# A helical minibinder against copper resistance protein C

The surface covered by this 65-residue minibinder lies on the strands and an adjoining loop of copper resistance protein C from Methylococcales. It combines exposed hydrophobic side chains with several arginines.

Target sequence, possibly one domain of the protein: MKFNFHKIVLSLVMLSPLMAIHQLHAEGVLLAGQPQDNAVINNFDGKISLSFSGNVSERTPSLLVVDSKGTRVDNKDVTLEIGPRSKLMATTPKLSAGAYVIRYRVVTEDGLIVSGIRRFTIKN

Starting binder: DEEDRLDLIELAFDMAEEAKIEGEEEFDYEDILRKNEELEYYKSKFSKEEILKILKRMFEYVFSQ

Predicted complex (target, then binder):
């Protein structure tokens, strides 16, 4: 008999932990941000905020903004608001029309480095 | 063009982050440009000097964090 109720039950239990692991891997990922990725903005207010799905470490958060020439344009004022959904915040001065790249890096509570890139465009 | 420059900036950031994770501390950007095949596309779009400037800037930004 190739099928056994005992073996089928064990297989279903093993699949359940895999689904739970998948949910845990979603923690500490970027959930939301202003500007939104690939956003086109007419009146940029100079405020950047990135929200993460879980707690991140206070250690060495970074956020920088560069223009399309590779020149850094943010105010070097990144801060981290700690909580069940940590928030990385930064500001820029008034920026001219053009394309921009945000580079961010955080460390999760369990020591993983999470970094990424977002783009936005300012139009007049 | 501006889109190609943004793509190059992104590539340079990714290369710098990987280098930082691996604990690298010294860089020969001309050697990087010669060895990295992803950079070949940009040699037809930008001067060698411009690519090296972008590489150096992005690495300096990443490593100053």
């Amino acid at each position: 008999m190739k099928f056994n109720f005992h073996k089928i039950v064990l297989s279903l239990v093993m699949l359940s932990p895999l689904m739970a692991i998948h949910q845990l891997h979603a923690e500490g990922v970027l959930l939301a941000g202003q500007p939104q990725d690939n956003a086109v903005i007419n009146n940029f207010d100079g405020k950047i905020s990135l929200s993460f799905s879980g707690n991140v470490s206070e250690r060495t958060p970074s956020l920088l903004v560069v223009d399309s020439k590779g020149t850094r344009v943010d105010n070097k004022d990144v801060t981290l608001e700690i909580g069940p959904r940590s928030k990385l915040m930064a500001t820029t001065p008034k920026l001219s029309a053009g394309a921009y790249v945000i580079r961010y890096r955080v460390v999760t509570e369990d020591g993983l480095i999470v970094s990424g890139i977002r783009r936005f465009t300012i139009k007049n | 063009d501006e889109e190609d420059r943004l793509d190059l900036i992104e590539l340079a950031f990714d290369m710098a982050e990987e280098a930082k994770i691996e604990g690298e501390e010294e860089f020969d950007y001309e050697d990087i440009l010669r060895k990295n095949e992803e950079l070949e596309y940009y040699k037809s779009k930008f001067s060698k000097e411009e690519i090296l400037k972008i590489l150096k800037r992005m690495f300096e930004y990443v490593f100053s964090q």

Binder helix 1 ran from target S68 across V66 and I117 to I113, meeting R119, R103 and R105 along the way. Helix 4 lay against target G70 to R72, and the binder's last residue reached target S62 and L64. All structures and binding effects described here were predicted by computation, and none was measured in a laboratory.

## 1. Positions 6 and 9

The first variant changed L to Y at position 6 and I to H at position 9. In helix 1, L6 had rested against target S68, A99 and R119, and I9 against target S68 and G70. It ranked far worse than the starting design and could not be placed reliably. Larger, more polar rings may fit poorly here, though either substitution could have been responsible.

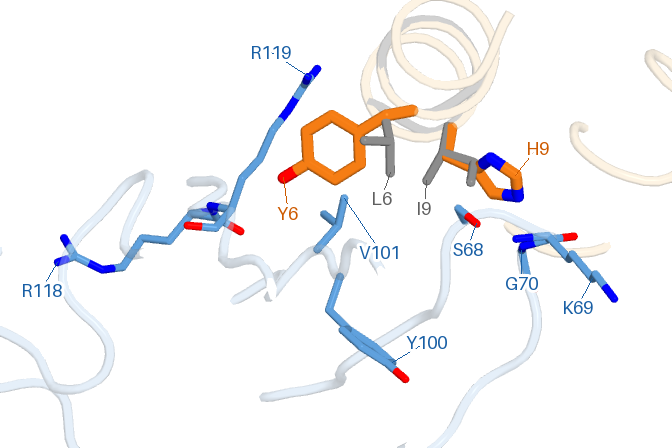
Y6 and H9 overlaid on the earlier pose near target S68, G70 and R119, with old side chains gray, new ones orange and target residues blue. Dashes in these pictures mark polar contacts in a single prediction; some don't hold up in repeat predictions, and the text doesn't count them.

## 2. Positions 10 and 14

E to D at position 10 came with D to E at position 14. E10 had touched target I117 and formed a salt bridge with R119, while D14 paired with target R103. The result ranked worse. In a shifted pose, D10 kept its partners, but E14 only grazed I117, and binder Q65 left target L64. Preserving charge did not preserve the geometry.

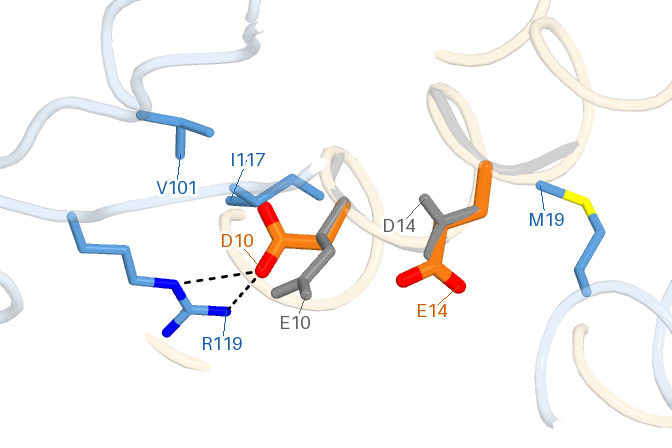
D10 and E14 near target V101, I117 and R119, with the old binder overlaid on the new pose.

## 3. Position 17

E to L at position 17 replaced an acid that had formed a salt bridge with target R105. This variant ranked far worse, and its placement was uncertain. Leucine cannot offset an arginine's charge, which probably mattered on this basic patch.

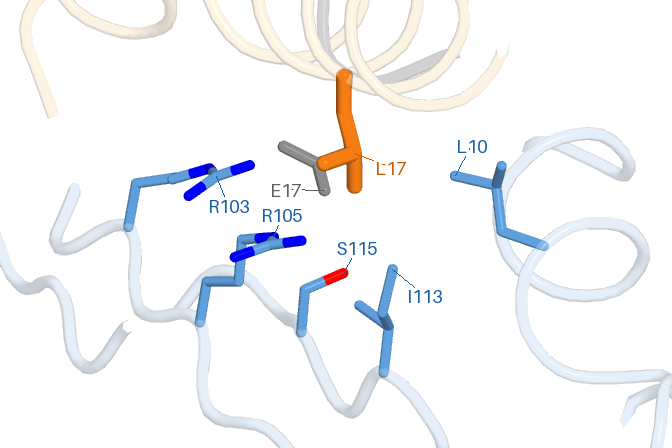
The E to L substitution at position 17, near target R103 and R105.

## 4. Positions 6 and 21

Next came L to I at position 6 and I to T at position 21. L6 had contacted target S68, A99 and R119, and I21 target I113. The pair ranked better and became the running best.

The pose shifted, with I6 adding target V101 and T21 lightly touching target R105 and I113. Binder I9 also reached V101 and binder E2 gained A99, although F13 lost target I117. A snugger start to helix 1 may explain the gain, but neither substitution was tested alone.

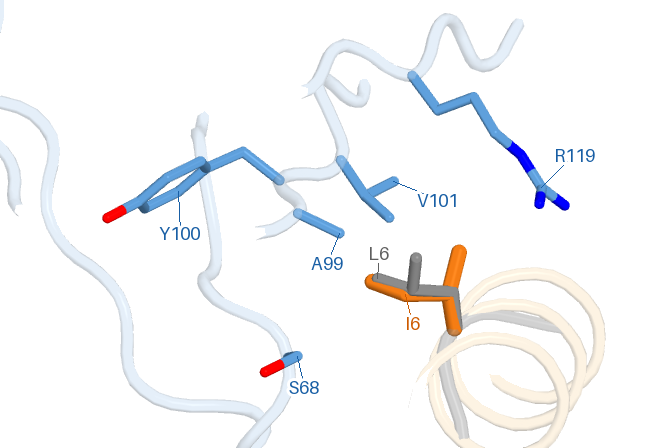
L to I at position 6 near target S68, A99, V101 and R119, with the old binder overlaid on the new pose.

## 5. Position 17

E to D at position 17 shortened an acid that, in the current pose, lay against target R103, R105 and S115 and paired with both arginines. The variant ranked better and was carried forward.

D17 kept the salt bridges and added a backbone-mediated hydrogen bond with R105. As the pose adjusted, binder F13 regained target I117 and binder T21 hydrogen-bonded to R105. The shorter acid probably let the helix settle more favorably.

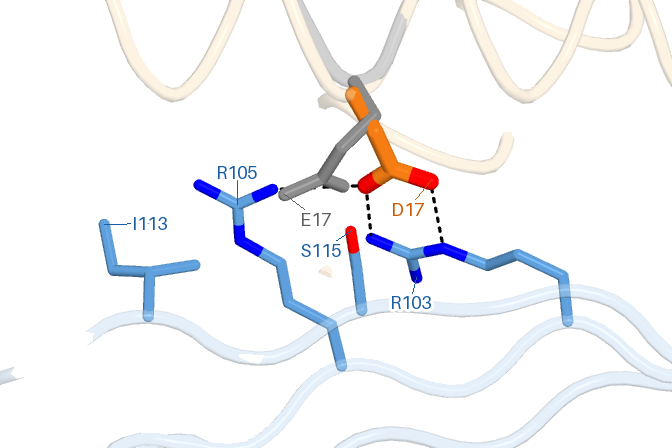
E to D at position 17, beside target R103, R105 and S115.

## 6. Positions 17 and 58

This variant combined D to Q at position 17 with M to V at position 58. D17 had bridged target R103 and R105, and M58 in helix 4 had covered target V66 and G70. It ranked far worse than the running best.

Q17 offered just a hydrogen bond to R103, V58 made no consistent contact, and binder K20 and T21 lost interactions with R105. Lost charge and shorter reach were both plausible causes.

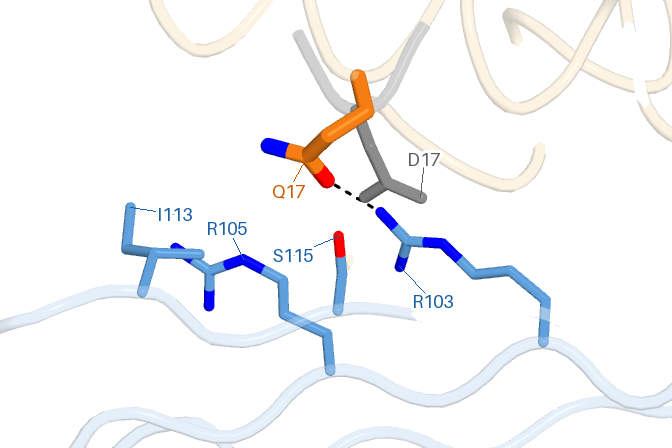
D to Q at position 17, near target R103 and R105.

## 7. Positions 13 and 65

F to Y at position 13 was paired with Q to N at position 65. F13 had nestled among target L64, V66, V101, R103 and I117, and Q65 against target S62 and L64. Together they ranked far worse, leaving no dependable pose. Burying a tyrosine hydroxyl in a largely hydrophobic site may be costly, but the shorter residue at 65 could also have contributed.

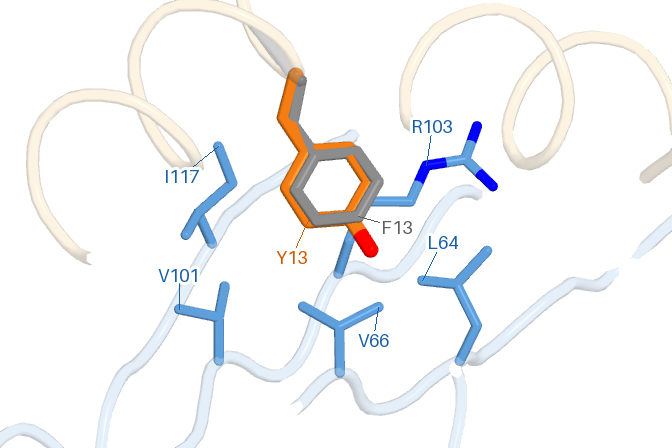
F to Y at position 13, overlaid on the earlier pose among target L64, V66, V101, R103 and I117.

## 8. Position 17

D to Q at position 17 was then made alone, replacing the partner of target R103 and R105. It ranked far worse. Q17 hydrogen-bonded to R103 and touched target S115, but the salt bridges vanished, as did the interactions of binder K20 and T21 with R105. A neutral amide appeared unable to replace the acid, and this substitution was enough to account for variant 6.

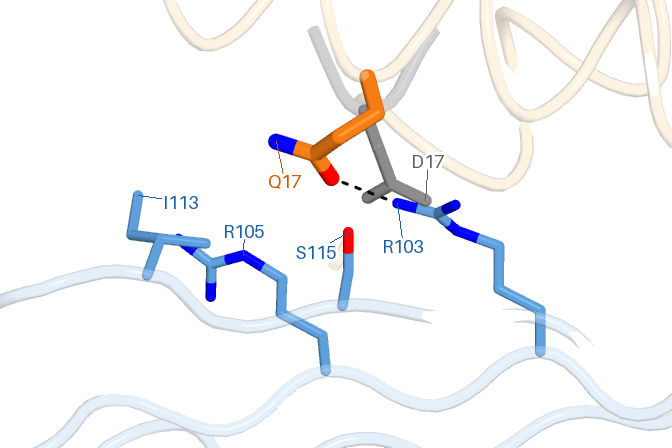
The lone D to Q substitution at position 17, near target R103, R105 and S115.

## 9. Positions 14 and 65

D to K at position 14 accompanied Q to E at position 65. By now D14 only brushed target I117, while Q65 lay against target S62 and L64. Ranking better, this variant took over as the running best.

K14 remained peripheral, whereas E65 hydrogen-bonded to S62 and formed a salt bridge with target R103. That added charge pairing is the likelier explanation, although the substitutions were not separated.

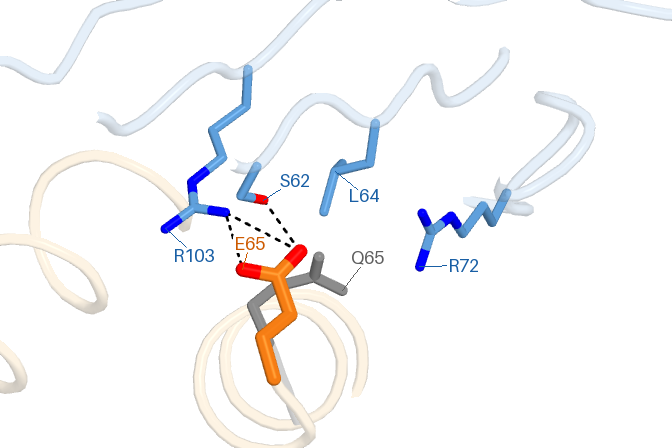
Q to E at position 65, near target S62, L64 and R103.

## 10. Positions 9 and 17

I to N at position 9 was combined with D to Q at position 17. I9 had contacted target S68, G70 and V101, and D17 target R103, R105 and S115. The variant ranked far worse and had no trustworthy placement. Q17 had already been damaging alone, so any cost of making position 9 polar remained unresolved.

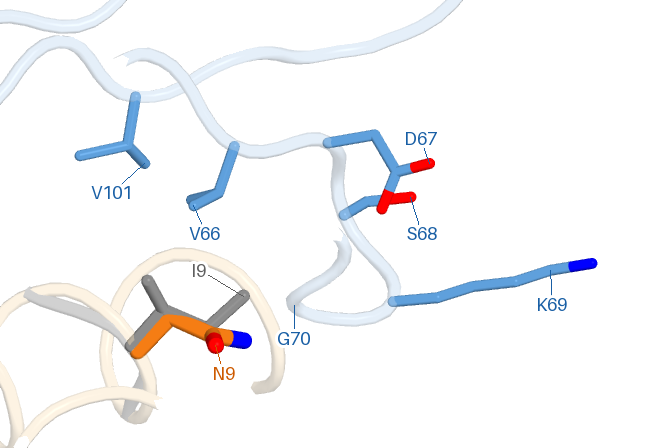
I to N at position 9, overlaid on the earlier pose near target S68, G70 and V101.

## 11. Position 10

E to F at position 10 replaced a residue that lay across target V101 and I117 and paired with R119. The change ranked worse. F10 touched all of these and R118 too, but the salt bridge was gone, and binder D17 lost target S115. Broader contact apparently did not repay the lost charge pairing.

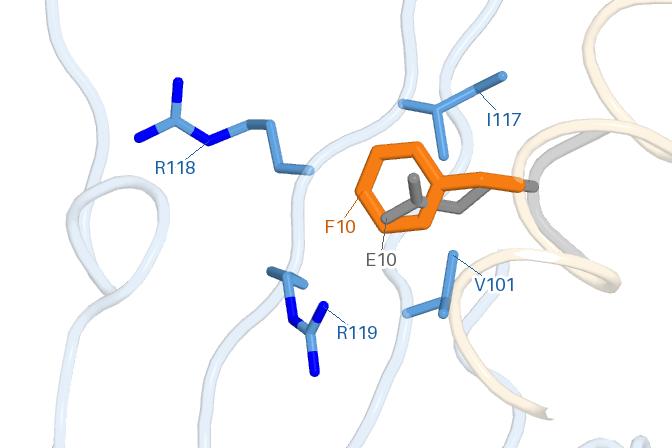
E to F at position 10, among target V101, I117, R118 and R119.

## 12. Positions 20 and 61

The substitutions were K to R at position 20 and Y to R at position 61. K20 had touched target R105, close to its positive charge and that of R103. Y61 had lain against target V66 and R72 and hydrogen-bonded to the backbone of G70 and R72. This combination ranked worse.

R20 behaved much like the lysine, while R61 retained only the bond to G70. Losing the aromatic ring was therefore the more likely cause.

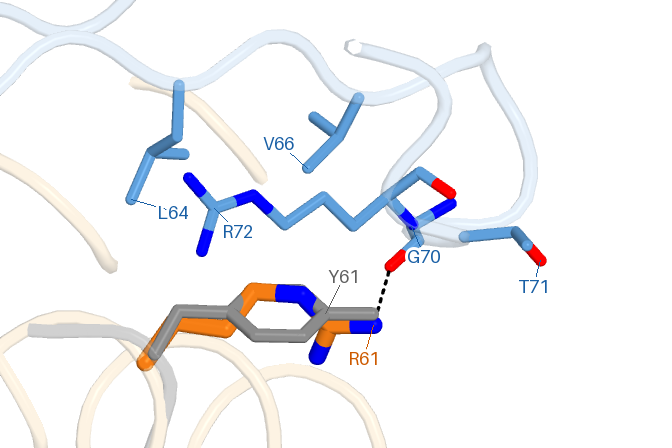
Y to R at position 61, near target V66, G70 and R72.

## 13. Positions 58 and 65

M to E at position 58 was tried with E to D at position 65. M58 had covered target V66 and G70, and E65 had engaged target S62 and R103. The pair ranked far worse, and no pose could be assigned with confidence. A charge against V66 or an acid too short to reach R103 might each explain this.

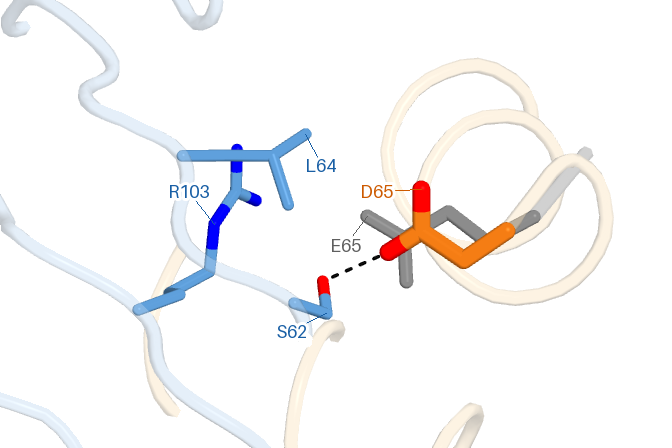
E to D at position 65, near target S62, L64 and R103.

## 14. Positions 2 and 22

This variant made E to L at position 2 and E to Y at position 22. E2 had touched and hydrogen-bonded to target S68 and the backbone of A99, while E22 had no lasting contact. It ranked about the same and was not kept.

L2 just skimmed those residues, Y22 stayed off the target, and binder R5 lost some contact with S68. The hydrogen bonds at this edge seemed dispensable.

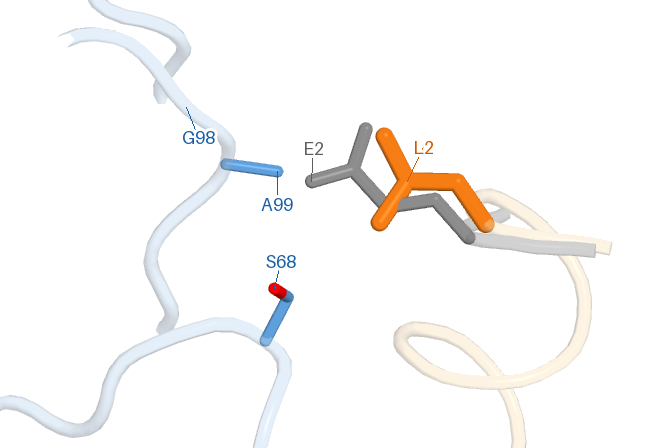
E to L at position 2, near target S68 and A99.

## 15. Position 17

D to E at position 17 lengthened the acid serving target R103, R105 and S115. The reversal ranked worse. E17 retained the salt bridges but lacked the backbone-mediated bond with R105. As in variant 5, length appeared to matter alongside charge.

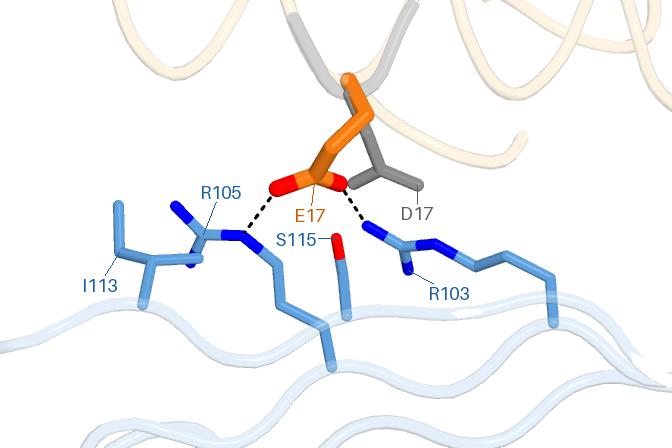
D to E at position 17, beside target R103, R105 and S115.

## 16. Position 2

E to S at position 2 trimmed the side chain that met target S68 and A99. The ranking was essentially unchanged, and the running best stayed in place. The pose shifted and S2 made no persistent contact, again suggesting that this position contributed little.

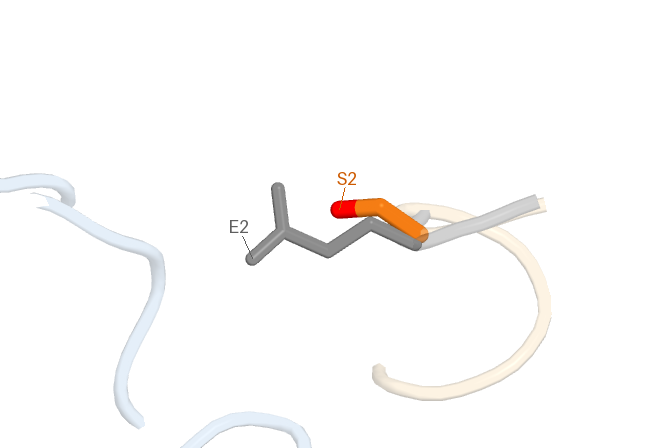
E to S at position 2, with the old binder overlaid on the new pose and no target residue near enough to draw.

## 17. Positions 17 and 65

D to E at position 17 was joined by E to Q at position 65. D17 had paired with target R103 and R105, and E65 with R103 while hydrogen-bonding to target S62. This variant ranked far worse.

E17 kept its salt bridges and hydrogen-bonded to target S115, but Q65 merely rested against target S62 and L64. The drop exceeded that from E17 alone, supporting a role for the charge at 65.

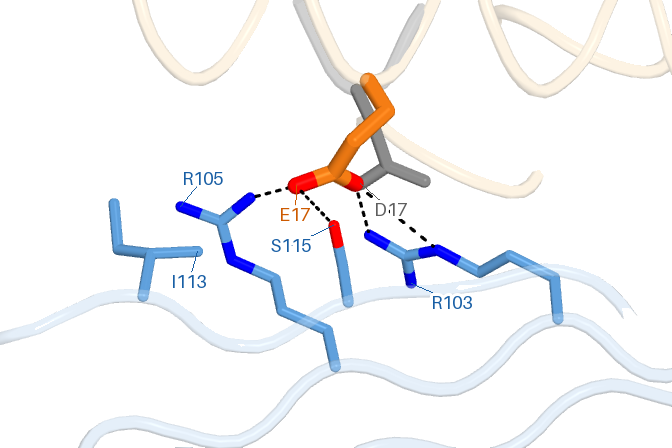
D to E at position 17 in the double variant, near target R103, R105 and S115.

## The final design

Variant 9 was the overall best, carrying I6, K14, D17, T21 and E65. It ranked far better than the start, with a confidently predicted interface.

Final binder: DEEDRIDLIELAFKMADEAKTEGEEEFDYEDILRKNEELEYYKSKFSKEEILKILKRMFEYVFSE

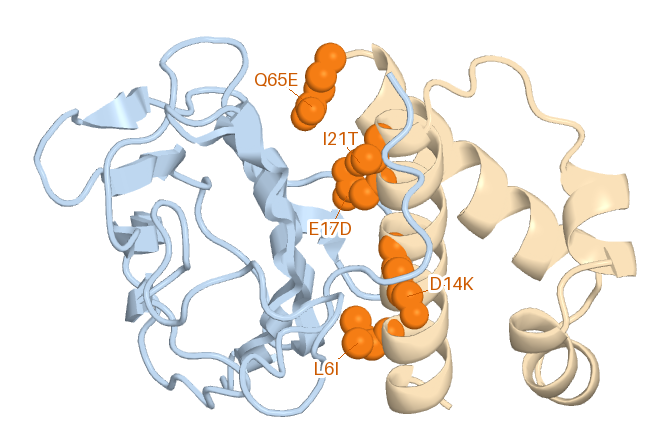
The final complex, with the target pale blue, the binder pale orange and side chains that differ from the start as orange spheres.

## What the predictions favor

The predictions favored a hydrophobic center bordered by acids that meet the target's arginines. The clearest preference was at binder position 17, facing target R103 and R105: aspartate ranked above glutamate, and leucine and glutamine were heavily penalized. Glutamate was also favored at binder position 10, beside target R119, and probably at 65, beside target S62 and R103.

In the modelled center, binder I6, I9 and F13 covered target V101 and its neighbors, while M58 and Y61 covered target V66 and the adjoining loop. Variants that made these positions more polar or shorter ranked worse, though always with a second substitution present, so the individual preferences remain tentative. Binder T21 supplied a small polar partner for target R105.

Positions 2 and 22 appeared tolerant, and position 14 accommodated lysine once it no longer paired with target R103. For predicted binding, the changes to avoid were neutralizing the acids at 10, 17 and 65, assuming aspartate and glutamate to be interchangeable, and, less certainly, putting polar groups into the hydrophobic center.